Target: Phage protein, from Pseudomonadota (the sequence may be one domain of it): MISVKLIKDSTFKVTVESKTTTQHEVHVENNFYQALTKSRIGYEDLIKLSFEFLLEREPNTSILSRFDLEVISQYFPEYESEIKKRFKS

Starting binder, the first best design so far: DSEEVKRIAEEKFGAFAGKVLINEVEEVLRNGLDKEKRIAFLKEQAKELKIDIDEYKEQGDDDMALQYQNEREKTKFMLLLLSGKEDELNQ

Folding the sequences together gives this model.
Amino acid sequence: MISVKLIKDSTFKVTVESKTTTQHEVHVENNFYQALTKSRIGYEDLIKLSFEFLLEREPNTSILSRFDLEVISQYFPEYESEIKKRFKS
Amino acid sequence: DSEEVKRIAEEKFGAFAGKVLINEVEEVLRNGLDKEKRIAFLKEQAKELKIDIDEYKEQGDDDMALQYQNEREKTKFMLLLLSGKEDELNQ
Repeated sequence: MISVKLIKDSTFKVTVESKTTTQHEVHVENNFYQALTKSRIGYEDLIKLSFEFLLEREPNTSILSRFDLEVISQYFPEYESEIKKRFKS
Repeated sequence: DSEEVKRIAEEKFGAFAGKVLINEVEEVLRNGLDKEKRIAFLKEQAKELKIDIDEYKEQGDDDMALQYQNEREKTKFMLLLLSGKEDELNQ
């Protein structure tokens, strides 16, 4: 289970309930959000899709505890195209 | 060996966190970032994480204590790399 809650500004707390529960602090730069989504989905939906993407590839205990969302693109080249497929379909 | 260090980091912390950790160390070393300031920051972070870990344990929140312990292990790993102590990575 993935829950996303706004803390302040563009920073969100993400809770992932799996074998263990982890919490993550995720910041989303507006320019990155706009370029990726064109505002077709909200910040919380983008973050949820992004964590679903990461969880398909690694357990929640291996996800960074605090990061900027765009960092995923640097290490997973398919990230942006996969996210676009998921919210455009 | 750079490839061996990358393999150890990914085995210990996972592909995402391991890759980010190695890239951060390489950027400090390659781009002329102030290594001494980064080391001092990481030492403070390790101390703050210890306080958080102890507080979570006292609250009975073992999941969060474990998550913060993993963050502290990553911090200590980065400190070893920035200090040139690659021989100690598996200890």

The structures and every change in binding described here are computed, not measured.

### Mutant 1: G14N + F16Y + D63T + M64L

Predicted affinity class for G14N + F16Y + D63T + M64L: severely compromised. The starting binder stays the best design so far. In it, F16 on helix 2 lies against target residues L54, L64, F67, V71, I72, Y75 and F76, and its backbone hydrogen-bonds to target E58. On helix 4, D63 touches target T20 and T21 and hydrogen-bonds to the backbone of T21, while M64 covers target Q23. Loop residue G14 only grazes target E58 and S62. The mutant has no reliably modelled placement, so its new contacts cannot be read. Tyrosine adds a polar hydroxyl to a greasy site and threonine removes a charge, but with four mutations together none can be singled out.

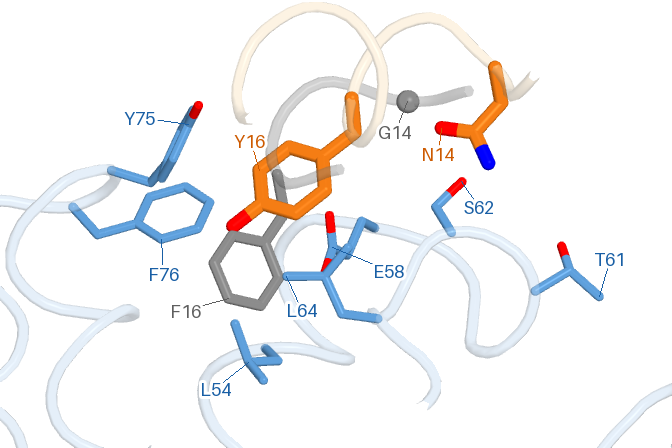
Close-up of G14N and F16Y, with old side chains gray, new ones orange and target residues blue, among them L54, E58, L64, Y75 and F76. Here and below, any dashes link polar atoms that lie close in one sampled model; the description keeps to bonds found in a majority of the models.

### Mutant 2: A15V

What is predicted to happen to binding with A15V is that it stays put, so the mutation is not carried forward. Position 15 is on helix 2 of the binder. Alanine there makes only a marginal contact with target E58, and so does valine. The side chain is larger, but it finds no new partner, which probably explains the flat result.

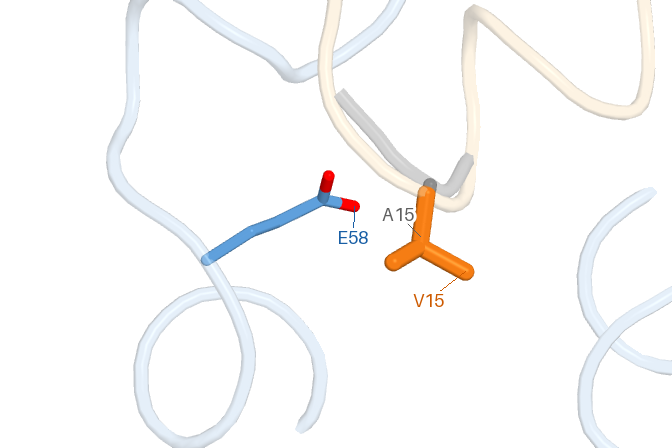
Close-up of A15V beside target E58.

### Mutant 3: K19G

Against the target, the K19G mutant is predicted to perform better than the best design so far, and it takes over that place. On helix 2, the side chain of K19 rests against target Y75. Glycine has no side chain to do this, and instead the binder's backbone at position 19 hydrogen-bonds to Y75. Nearby, the backbone of binder A15 gains a hydrogen bond to target E58. A likely reason for the gain is that removing the long, charged lysine lets the helix backbone meet the target.

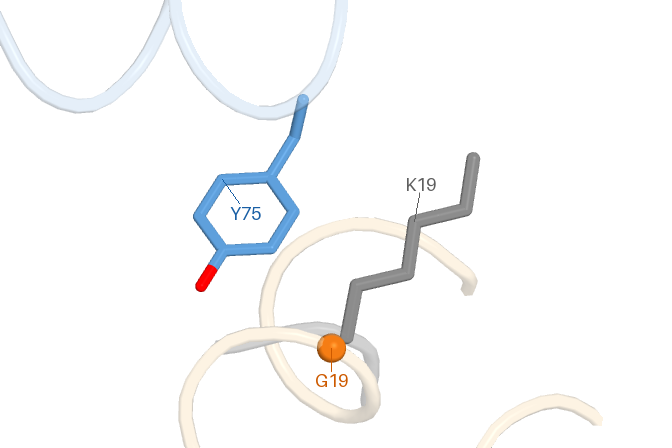
Close-up of K19G beside target Y75.

### Mutant 4: A15V

Predicted affinity class for A15V, now made on the design carrying K19G: improved. It becomes the best design so far. Alanine 15 offers the target little beyond its backbone hydrogen bond to E58. Valine keeps that bond and also lays its side chain against target F76. The extra contact between two nonpolar groups is a plausible source of the gain. The same mutation made no predicted difference before K19G, when valine did not reach F76, so its value seems to depend on the surrounding design.

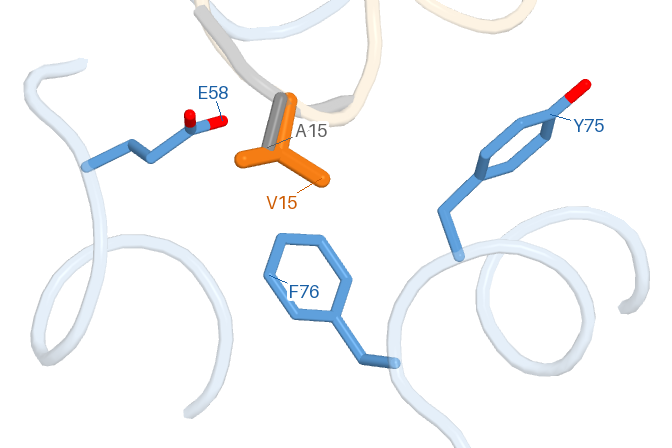
Close-up of A15V in the K19G background, with target residues E58, Y75 and F76.

### Mutant 5: R7K

What is predicted to happen to binding with R7K is that it stays put, and the best design so far keeps arginine. Position 7 lies on helix 1 of the binder, where neither arginine nor lysine has a lasting contact with the target. The swap also preserves the positive charge, so a flat result is what one would expect.

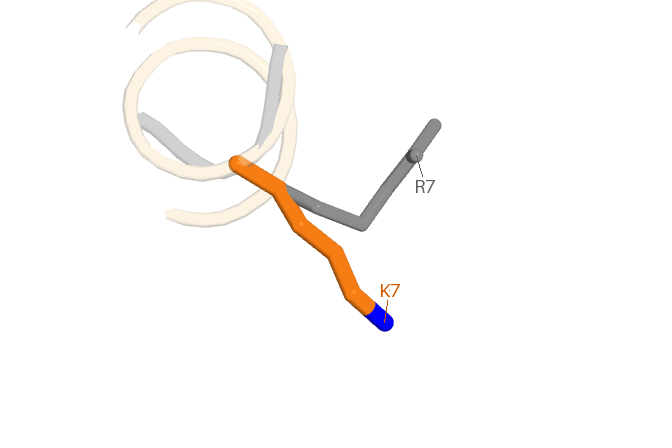
Close-up of R7K, with no target residue near enough to be drawn.

### Mutant 6: D1M + F16V + K37E + D87K

Against the target, the D1M + F16V + K37E + D87K mutant is predicted to perform better than the best design so far, and all four mutations are carried forward. Only position 16, on helix 2, meets the target. Phenylalanine there spreads over target L54, L64, F67, V71, I72, Y75 and F76, whereas the smaller valine keeps just L64, Y75 and F76. Binder positions 1 and 87, both in loops, and 37, on helix 3, have no steady target contact before or after. The contacts shrink while the prediction improves, so they do not explain the gain, and it cannot be assigned to any one of the four.

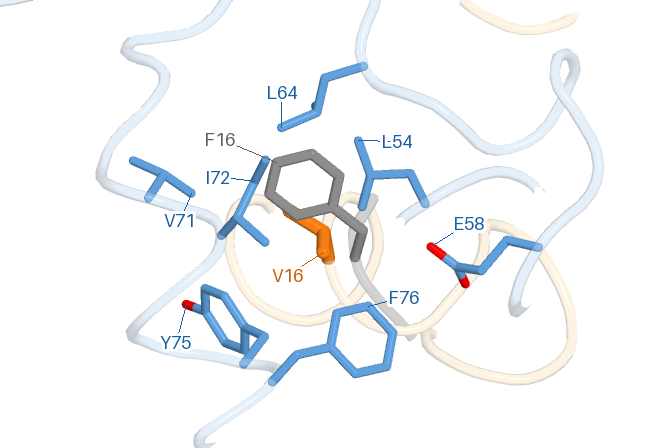
Close-up of F16V, with target residues including L54, L64, V71, Y75 and F76.

### Mutant 7: V20T

Predicted affinity class for V20T: severely compromised. The best design so far keeps valine. On helix 2, V20 presses against target L64 and Y75. With threonine that side-chain contact is gone, although the binder's backbone at position 20 now hydrogen-bonds to Y75, and binder N23 gains a hydrogen bond to Y75 as well. Threonine is close to valine in size but carries a polar hydroxyl, so the loss of nonpolar contact probably outweighs the new hydrogen bonds.

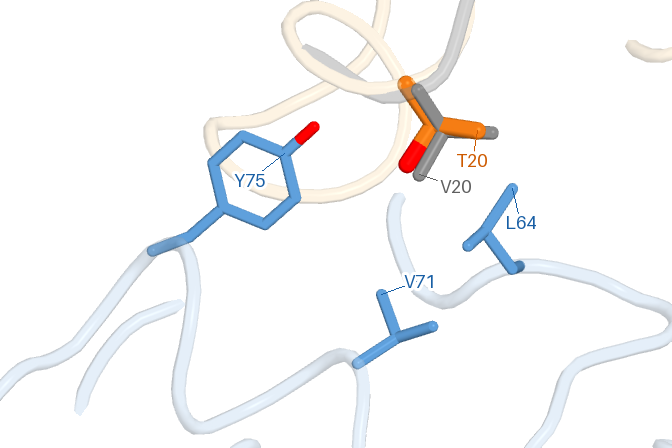
Close-up of V20T, with target residues L64, V71 and Y75.

### Mutant 8: A17I

What is predicted to happen to binding with A17I is that it goes down sharply, and the mutation is dropped. Alanine 17, on helix 2, sits against target L64. Isoleucine is also nonpolar, but much larger, and the model finds no dependable placement for the mutant. Since the greasy character is kept, the added bulk is the likelier problem, though no contacts are available to confirm it.

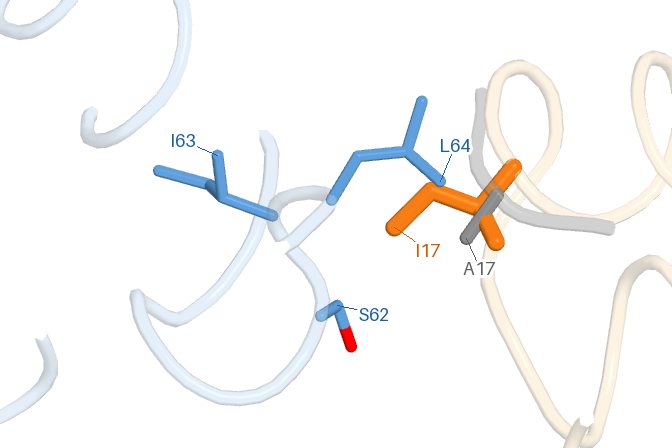
Close-up of A17I, with the mutant laid onto the earlier design's pose near target S62, I63 and L64.

### Mutant 9: A17D

Against the target, the A17D mutant is predicted to perform far worse than the best design so far, which keeps A17. This is the same helix 2 position, where the small alanine meets target L64. Aspartate brings a negative charge to a leucine that cannot pair with it, a probable reason for the drop. Again the binding pose is too uncertain for new contacts to be read.

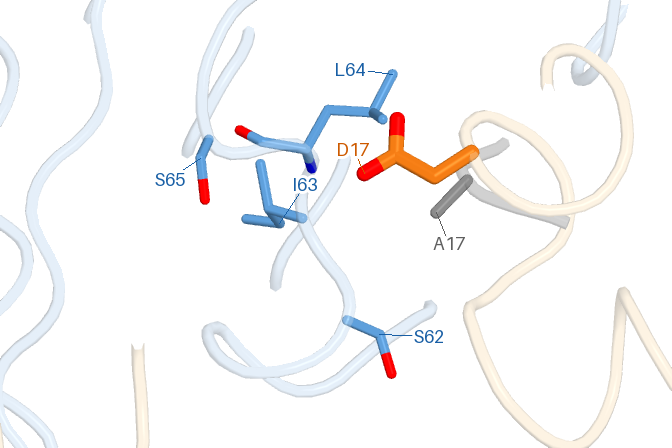
Close-up of A17D, with the mutant laid onto the earlier design's pose near target S62, I63, L64 and S65.

### Mutant 10: V15R

Predicted affinity class for V15R: unaltered. The best design so far keeps valine. V15, on helix 2, touches target E58 and F76 and hydrogen-bonds to E58 through its backbone. Arginine retains the backbone bond and the contact with F76, and its long side chain also rests on target Y75 and hydrogen-bonds to that residue's backbone. The position seems to accept a long, charged side chain, but the extra contacts bring no predicted advantage.

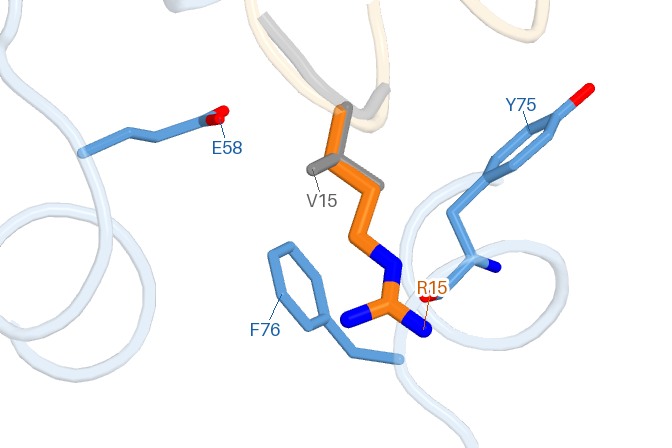
Close-up of V15R, with target residues E58, Y75 and F76.

### Mutant 11: V15E + V16F + N31D + K74I

What is predicted to happen to binding with V15E + V16F + N31D + K74I is that it goes down sharply, and none of the four is kept. On helix 2, E15 holds the backbone hydrogen bond to target E58 and the contact with F76. F16 regains a broad nonpolar contact, covering target L54, I63, L64, F67, V71, I72, Y75 and F76, plus a backbone hydrogen bond to E58. Loop position 31 touches nothing in either form, and on helix 4 the faint contact of K74 with target L64 disappears. Elsewhere, binder Q67 loses its hydrogen bond to target S65. Glutamate near target E58 places like charges close together, which may hurt, but the mutations came as a group and the blame cannot be divided.

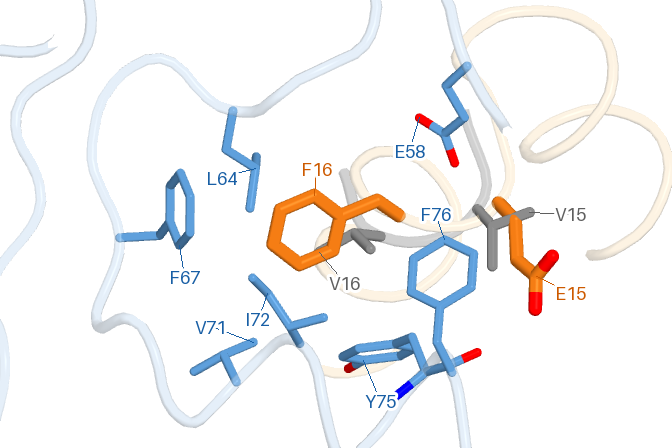
Close-up of V15E and V16F, with target residues including E58, L64, V71, Y75 and F76.

### Mutant 12: D63E

Against the target, the D63E mutant is predicted to perform far worse than the best design so far, so aspartate stays. D63, on helix 4, touches target T20 and T21 and its side chain hydrogen-bonds to the backbone of T21. Glutamate keeps the charge, the hydrogen bond and the contact with T21, but loses T20. The longer side chain apparently fits less well here, though one lost contact is thin evidence for so large a drop.

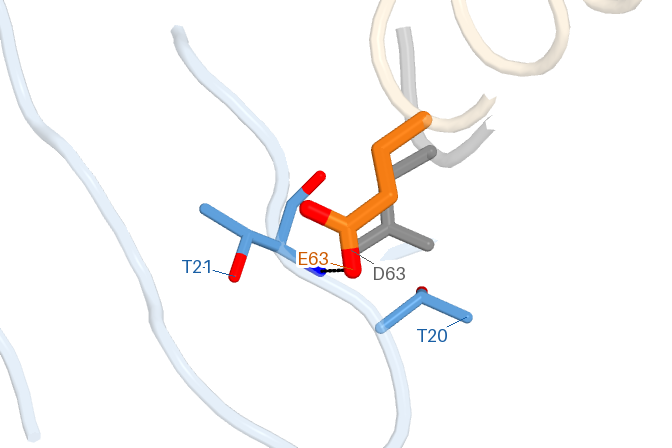
Close-up of D63E beside target T20 and T21.

### Mutant 13: A17T

Predicted affinity class for A17T: severely compromised. Alanine remains in the best design so far. On helix 2, threonine keeps alanine's contact with target L64 and adds a side-chain hydrogen bond to the backbone of target S62. By contacts alone this looks like a gain, so they do not explain the result.

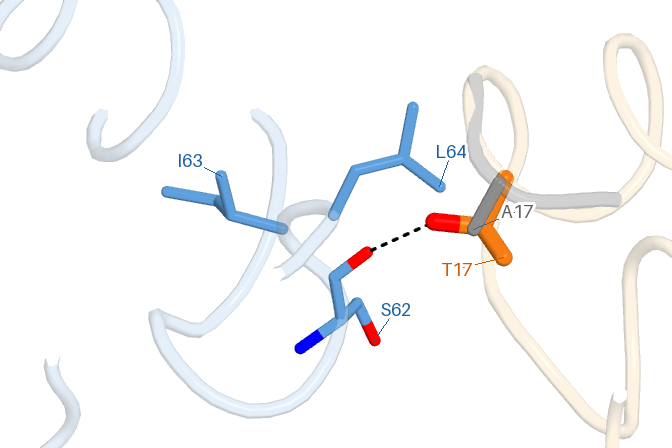
Close-up of A17T, with target residues S62, I63 and L64.

### Mutant 14: V15F + A17N + V20I + Q67A

What is predicted to happen to binding with V15F + A17N + V20I + Q67A is that it goes down sharply, and the best design so far is unchanged. Three mutations fall on helix 2, where V15 meets target E58 and F76, A17 meets L64, and V20 meets L64 and Y75. The fourth is on helix 4, where Q67 touches target T22 and hydrogen-bonds to S65 and to the backbone of Q23. Alanine cannot make those side-chain hydrogen bonds. Still, the mutant has no trustworthy pose, and its four mutations cannot be separated.

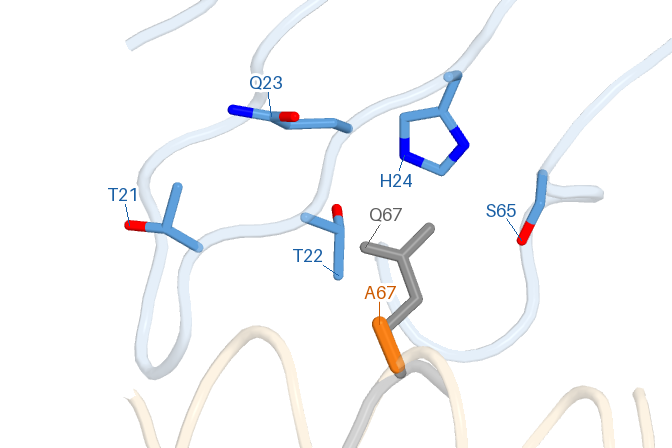
Close-up of Q67A, with the mutant laid onto the earlier design's pose near target T21, T22, Q23, H24 and S65.

### Mutant 15: A17M

Against the target, the A17M mutant is predicted to perform far worse than the best design so far, and A17 is retained. Methionine is nonpolar like alanine, but considerably longer, at the helix 2 position facing target L64. Excess size is again a reasonable suspicion, but the model gives no firm placement to check it against.

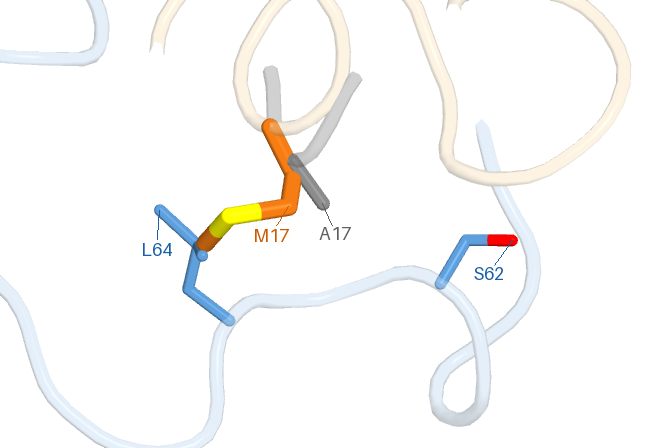
Close-up of A17M, with the mutant laid onto the earlier design's pose near target S62 and L64.

### Mutant 16: E71L

Predicted affinity class for E71L: severely compromised. Glutamate stays in the best design so far. E71, on helix 4, hydrogen-bonds to target S65. Leucine's side chain is nonpolar and cannot form that bond, which probably contributes to the drop. No reliable arrangement of the mutant on the target emerges.

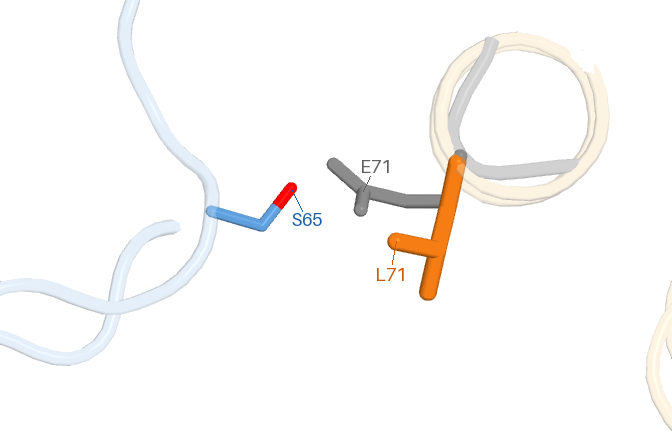
Close-up of E71L, with the mutant laid onto the earlier design's pose near target S65.

### Mutant 17: E71I

What is predicted to happen to binding with E71I is that it goes down sharply, so the mutation is rejected. Isoleucine, like leucine, cannot replace the hydrogen bond from binder E71 to target S65. The loss of a polar side chain beside a polar serine fits this result too, although the mutant's own pose remains unresolved.

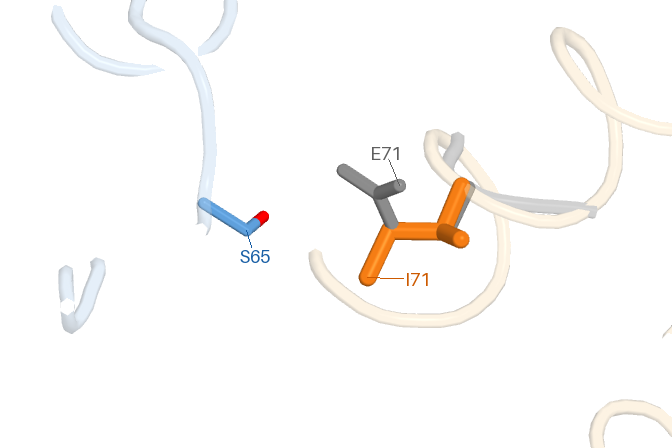
Close-up of E71I, with the mutant laid onto the earlier design's pose near target S65.

### Mutant 18: Q67Y

Against the target, the Q67Y mutant is predicted to perform far worse than the best design so far, which keeps glutamine. On helix 4, Q67 touches target T22 and hydrogen-bonds to S65 and to the backbone of Q23. Tyrosine replaces its compact amide with a bulky aromatic ring, which may not fit among these partners. The uncertain pose leaves that untested.

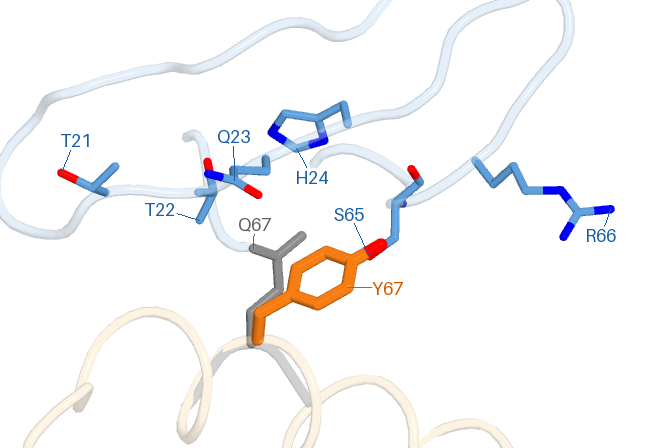
Close-up of Q67Y, with the mutant laid onto the earlier design's pose near target residues including T22, Q23 and S65.

### Mutant 19: V20I

Predicted affinity class for V20I: severely compromised. Valine holds its place. On helix 2, isoleucine keeps V20's contacts with target L64 and Y75, adds V71, and gains a backbone hydrogen bond to Y75. More contact accompanies a much poorer prediction, so the contacts leave the result unexplained.

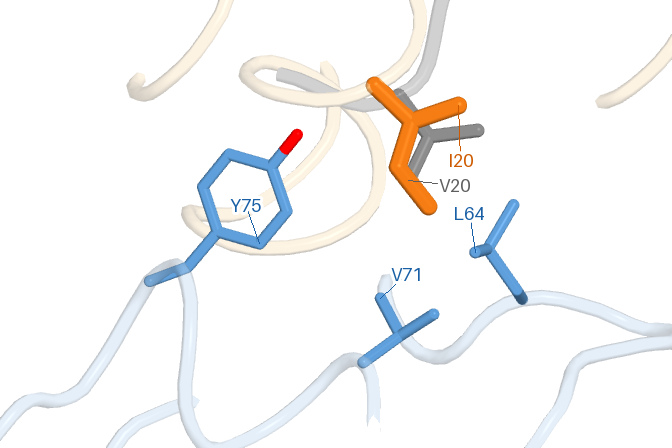
Close-up of V20I, with target residues L64, V71 and Y75.

### The best design overall

The best design is mutant 6, which carries D1M, A15V, F16V, K19G, K37E and D87K relative to the start. It is predicted to bind far better than the starting binder.

Final sequence: MSEEVKRIAEEKFGVVAGGVLINEVEEVLRNGLDKEERIAFLKEQAKELKIDIDEYKEQGDDDMALQYQNEREKTKFMLLLLSGKEKELNQ

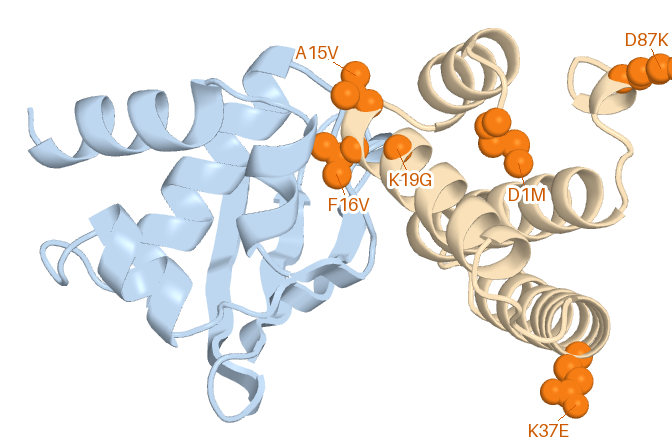
The whole final complex, with the target pale blue, the binder pale orange and the side chains that differ from the start shown as orange spheres.

### What this target wants from a binder

The predictions favor two binder helices with different chemistry. Helix 2 meets a largely nonpolar patch around target L64, Y75 and F76, and wants small, mostly greasy residues. Position 17 is the strictest: alanine is favored, and isoleucine, methionine, threonine and aspartate each fail alone. Position 20 favors valine, since both threonine and the slightly larger isoleucine are heavily penalized. Glycine at 19 is favored over lysine. Position 15 is more forgiving, with valine and arginine predicted equal in the later design. Valine at 16 belongs to the best design, but phenylalanine and tyrosine there were tested only alongside other mutations, so its own merit is uncertain.

Helix 4 needs polar side chains that hydrogen-bond to the target: aspartate at 63 for T21, glutamine at 67 for Q23 and S65, and glutamate at 71 for S65. Avoid lengthening 63 to glutamate, placing tyrosine at 67, or putting leucine or isoleucine at 71. Methionine at 64 covers target Q23, but its replacement was never tested alone.

Extra contacts are a poor guide by themselves: A17T and V20I both gain some and are still predicted to bind far worse.